Side-chain changes in a minibinder against a bacterial DUF3788 protein

The starting design was a 70-residue helical minibinder, modelled against a bacterial protein of the DUF3788 family. All structures and changes in binding described here came from computer prediction, not from laboratory measurement.

Target sequence: MAITSKRSIAIDVKPISPEEIVTLAEQTWSPSPDLNFNYLLNWMARGFSQVTKVGWLTRYGPAYGGPAILFLLRNAEGKELAILVAPGEKVAEFIRQNLEEWKRNGVPFERWEVLTQTER

Starting design: QRPFTPEERRNMLIFLRSPLRVAERQGDSPSVRAYAAYLREQIRRLETDPNATVDPGAFFDAMMRFLDGQ

The binder met the target mainly through its first and third helices. Helix 1 lay across the target's strands, with M12 against target I9 and I11, F15 against I11, L57 and Y60, and N11 and I14 against W112. Farther along, binder S18 reached target A82 and L84, R21 touched L81, and V22 and R25 touched Y39. In the loop before helix 3, binder V54 paired its backbone with that of target I9. Helix 3 ran from binder P56, near target R7, past target Y60, which met binder F59, F60 and M63, and on to target Y64.

1. The first round tried P56F in helix 3, where the proline had rested against target R7, S8, I9 and T116. The modelled interaction got stronger, and this variant became the incumbent, the best design so far and the basis for further changes. The phenylalanine kept those neighbours and added a hydrogen bond between its backbone and that of target R7, although binder T53 and V54 lost contacts with target S8. Proline has no backbone NH to donate, so freeing that group may have mattered as much as adding the ring.

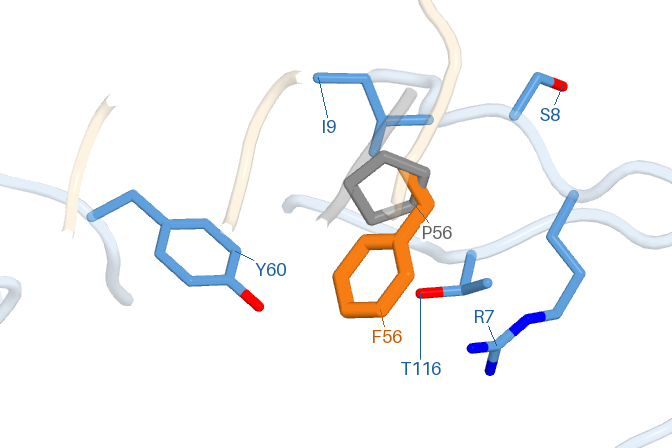
P56F beside target R7, S8, I9, Y60 and T116, with the old side chain gray, the new one orange and target residues blue. Each close-up shows one of several predicted models, with close polar atoms joined by dashes; the text follows the consensus of the predictions, so the two can differ.

2. F4Y and R25K came together. Binder F4 had only grazed target I9 and A10, while R25 had leaned on target Y39. The pair ranked better, and both changes were carried forward. Y4 settled against target I9 and hydrogen-bonded to its backbone, and K25 stayed on target Y39 while bonding to N36. Either new polar contact could have contributed, but their effects were not separated.

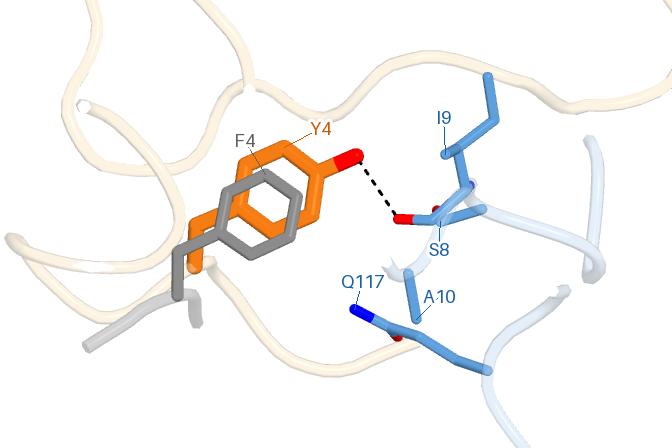
F4Y with target S8, I9, A10 and Q117.

3. M12F replaced a helix 1 methionine that lay against target I9 and I11. By the model, the variant was far less likely to bind, and it was dropped. The ring touched the same isoleucines, while binder I14 lost target L70 and the binder's N-terminus lost contacts with target K6 and Q117. A flexible methionine may have fitted this surface in a way that a rigid ring could not without shifting its neighbours.

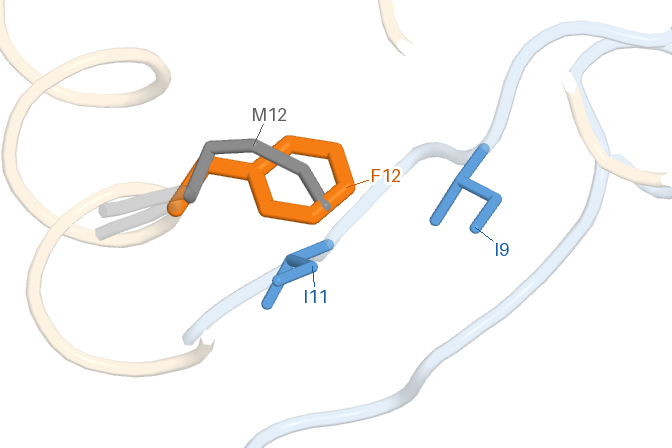
M12F with target I9 and I11.

4. This round combined I14R and F59M. Binder I14 had touched target L70 and W112, and F59 had touched target I9 and Y60. The result ranked far worse, so the incumbent stayed. The model could not place the binder reliably, leaving no new contacts to read. A charge in a hydrophobic patch and the loss of an aromatic ring were both plausible causes.

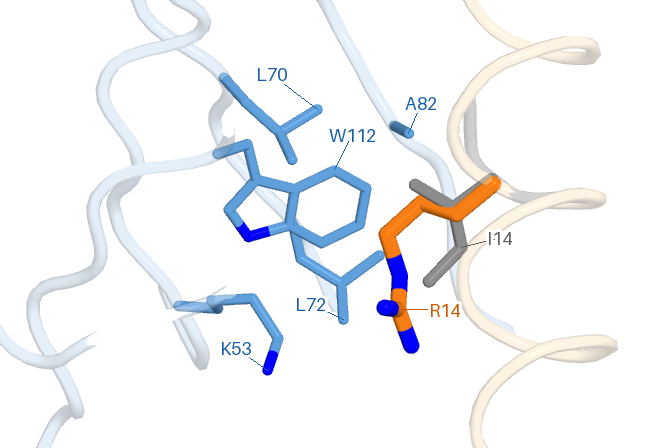
I14R laid onto the earlier design's pose, with target K53, L70, L72, A82 and W112.

5. Q1Y and S18Y introduced tyrosines at separate sites. Binder Q1 had contacted target K6 and R7, hydrogen-bonding to the K6 backbone, and S18 had sat against target A82 and L84. The modelled interaction became much weaker, and neither change was kept. Y1 merely brushed target S8, whereas Y18 met target A82, I83 and L84 and bonded to N36. Binder Y4, I14 and R21 lost packing elsewhere, so the bulkier residue 18 may have displaced the helix, though the loosened N-terminus could also have been responsible.

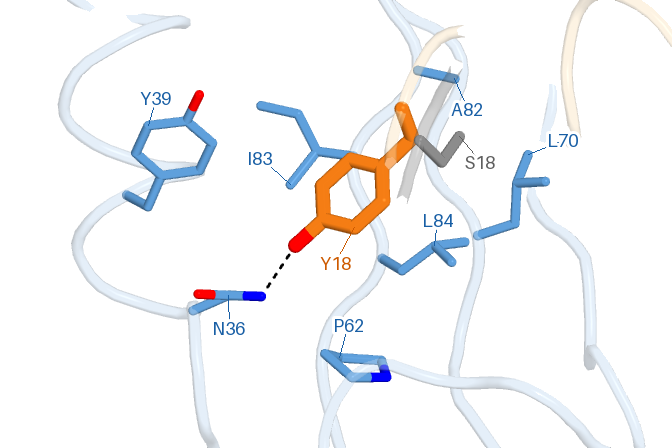
S18Y with target N36, Y39, P62, L70, A82, I83 and L84.

6. R2P altered a binder residue whose backbone had hydrogen-bonded to target Q117. It was expected to hurt binding greatly and was set aside. No dependable bound arrangement emerged. Proline restricts the backbone and removes its NH, either of which might have disturbed this end of the interface.

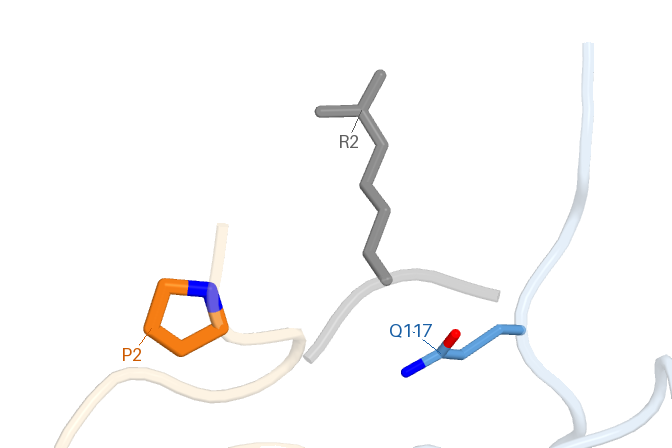
R2P laid onto the earlier design's pose, with target Q117.

7. F66D changed a helix 3 residue that had made no consistent contact with the target. The variant ranked far below the incumbent and was discarded. Its placement was uncertain, and interface contacts did not explain the result. The phenylalanine may have supported the binder's own fold, a job poorly suited to aspartate, which is charged and a weak helix former.

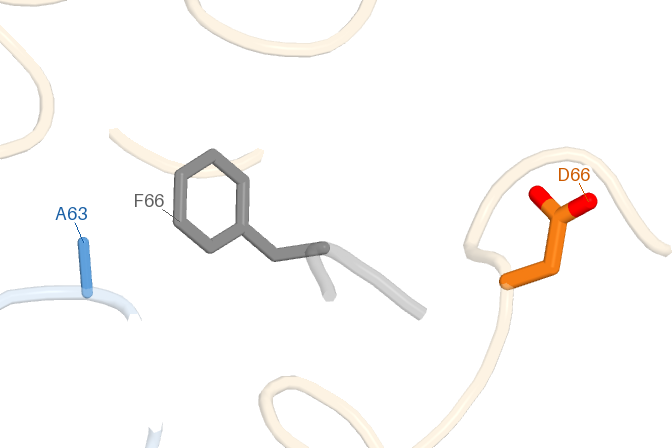
F66D laid onto the earlier design's pose, with target A63.

8. Next came I14M with V54A. Binder I14 had rested on target L70 and W112, while V54 had both packed against target I9 and paired with its backbone. Predicted binding weakened sharply, and the incumbent remained. The model gave no trustworthy pose. Both changes removed branched hydrophobic side chains, so a poorer fit at either site was possible.

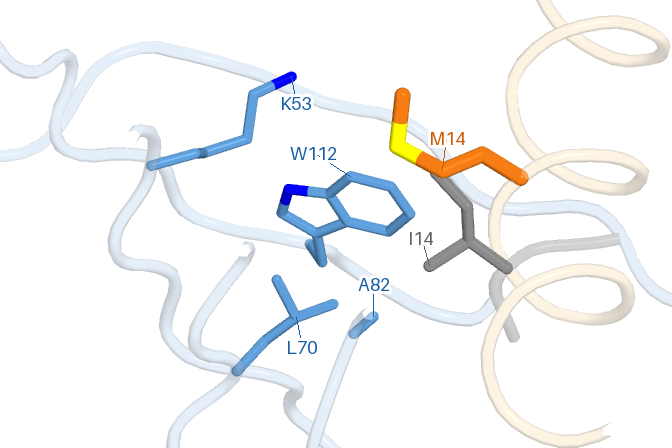
I14M with target K53, L70, A82 and W112.

9. R21Y replaced a helix 1 arginine lying against target Y39 and L81. The model judged this design more likely to bind, and it became the incumbent. Y21 kept target L81, packed against W43 and made a hydrogen bond to W43 through its own backbone. An aromatic ring probably suited this largely hydrophobic patch better than a charged group. The gain came even though binder Y4 lost its packing on target I9 and K25 lost its bond to target N36, suggesting that neither contact was essential.

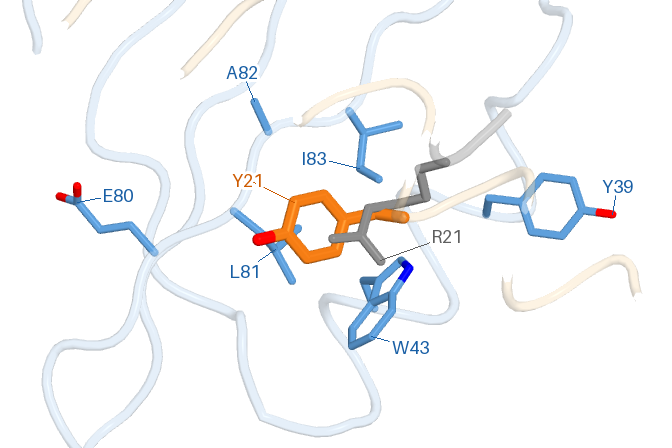
R21Y with target Y39, W43, E80, L81, A82 and I83.

10. N11W enlarged a helix 1 residue that had touched target W112. It ranked far worse and was not retained. With no reliable complex to inspect, the cause remained uncertain, but there may have been too little room for another tryptophan beside the target's.

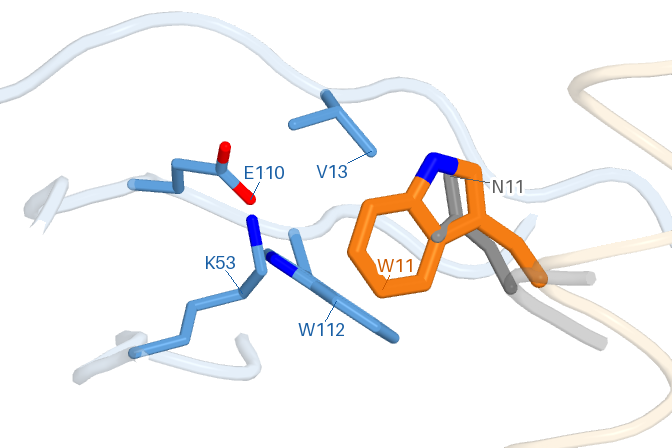
N11W with target V13, K53, E110 and W112.

11. M63E put a charge where the binder's methionine had lain against target Y60. The modelled interaction was much weaker, leaving the incumbent in place. The glutamate contacted target G61 through Y64 and hydrogen-bonded to the backbone of A63 and Y64. However, it no longer touched target Y60, and neither did binder F56, F59 or F60. The new hydrogen bonds apparently could not make up for the loss of that hydrophobic cluster.

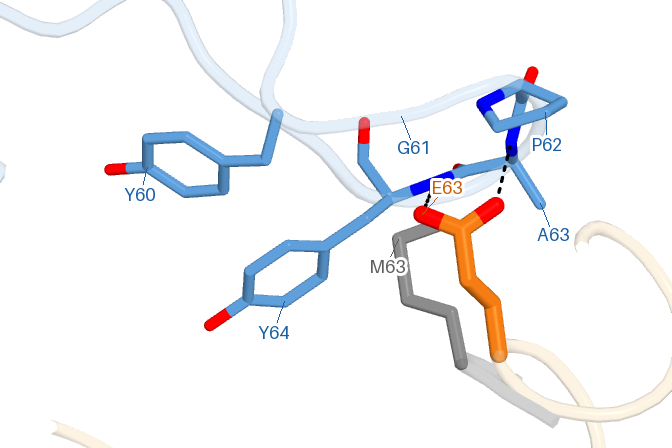
M63E with target Y60, G61, P62, A63 and Y64.

12. V22L lengthened a helix 1 side chain that had touched target N36 and Y39. The ranking was essentially unchanged, so valine stayed. Leucine made no lasting target contact, and binder Y21 traded target W43 and L81 for N36. Binder Y4 regained its packing on target I9, while F15 lost target Y60. These gains and losses may have roughly cancelled.

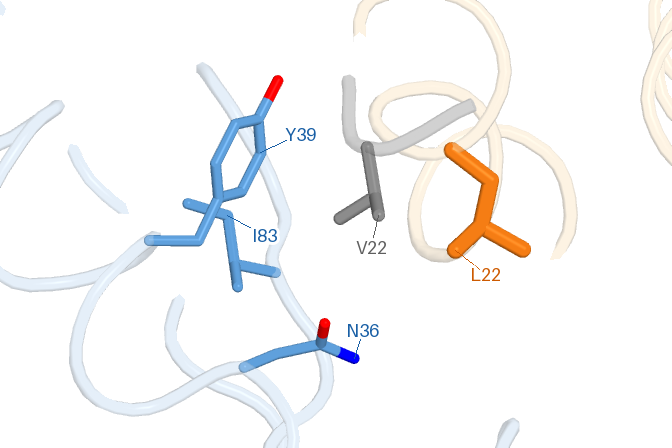
V22L with target N36, Y39 and I83.

13. F15S swapped the ring seated among target I11, L57 and Y60 for a small polar group. Binding became far less likely by the model, and the change was rejected. The binder had no well-defined position on the target. Serine presumably left a hydrophobic space unfilled in the middle of the interface.

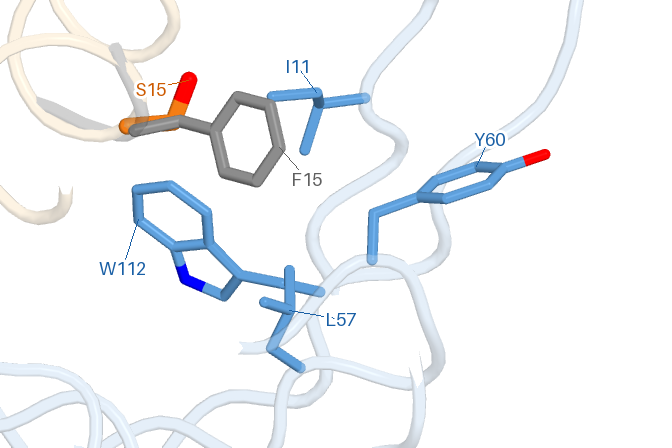
F15S laid onto the earlier design's pose, with target I11, L57, Y60 and W112.

14. M12F was paired with T53D. Binder M12 had contacted target I9 and I11, and T53 had touched and hydrogen-bonded to target S8. This variant ranked far worse, and the incumbent held. Both new residues kept the old neighbours, but D53 lacked the hydrogen bond, and binder R2 again lost its bond to target Q117. Given round 3, M12F could have accounted for the drop, so the effect of T53D remained unknown.

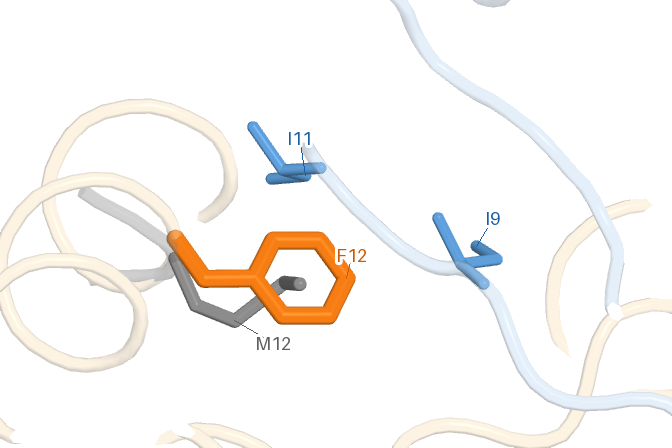
M12F, from the variant also carrying T53D, with target I9 and I11.

15. F59N replaced the helix 3 ring that had bridged target I9 and Y60. The change was expected to hurt badly and was not adopted. Asparagine kept target I9 but not Y60, and binder R10 lost a salt bridge to target E80. Binder S18 gained hydrogen bonds to the backbone of target A82 and L84, but these apparently did not compensate. Position 59 probably needed a large nonpolar side chain to span the gap.

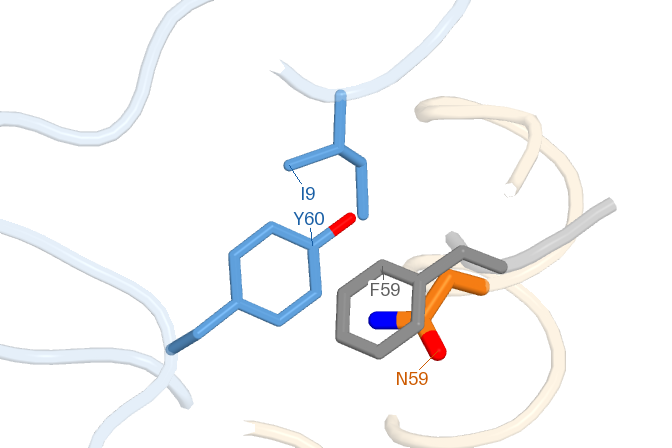
F59N with target I9 and Y60.

16. V54E changed the loop valine that had held target I9 through both packing and backbone pairing. The predicted interaction weakened greatly, and valine was retained. The model found no convincing way to seat the variant. Glutamate can make the same backbone bonds in principle, so its charge beside the isoleucine, or its weaker preference for an extended backbone, was the likelier problem.

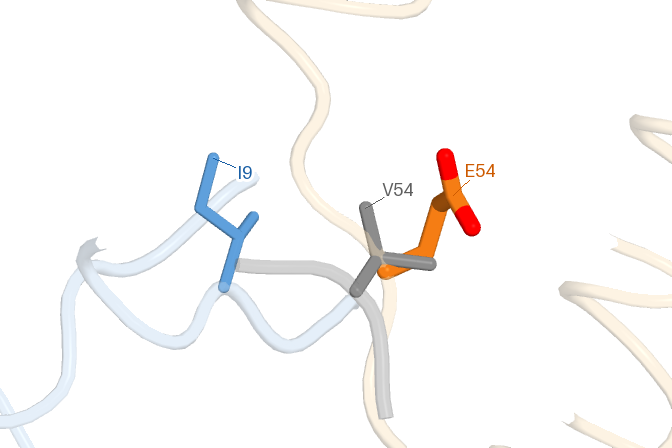
V54E laid onto the earlier design's pose, with target I9.

The best design overall was the incumbent from round 9, carrying F4Y, R21Y, R25K and P56F. It ranked far better than the start, and its interface was predicted with confidence.

Final design: QRPYTPEERRNMLIFLRSPLYVAEKQGDSPSVRAYAAYLREQIRRLETDPNATVDFGAFFDAMMRFLDGQ

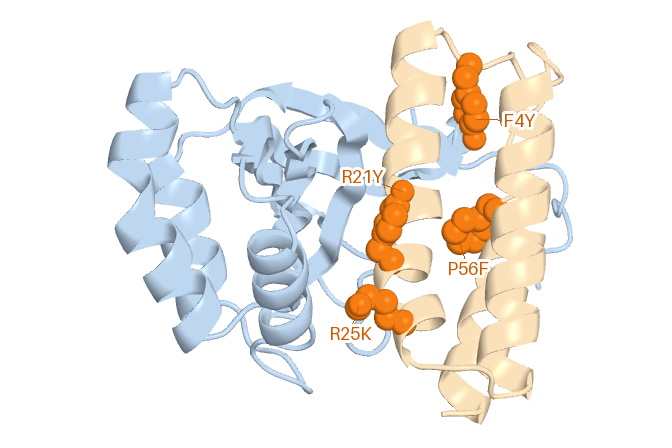
The final complex, with the target pale blue, the binder pale orange and the side chains from F4Y, R21Y, R25K and P56F as orange spheres.

The predictions favored hydrophobic cover over target I9, I11, L57 and Y60. On the binder, that meant phenylalanines at 15, 56 and 59, methionines at 12 and 63, and valine at 54, with the backbones of 54 and 56 bonded to target I9 and R7. They also favored an aromatic residue at binder position 21, against target W43 and L81. Binder Y4 and K25 were supported only as a pair, and position 22 tolerated either valine or leucine. Keeping binder I14 and a small residue at 18 looked prudent, though neither was changed alone.

The changes to avoid, by the model, were polar or charged replacements at binder positions 15, 54, 59 and 63, large rings at 11 and 12, proline at 2, and aspartate in place of F66, even though that residue had no steady contact with the target. New hydrogen bonds accompanied predicted gains only where the main hydrophobic packing survived.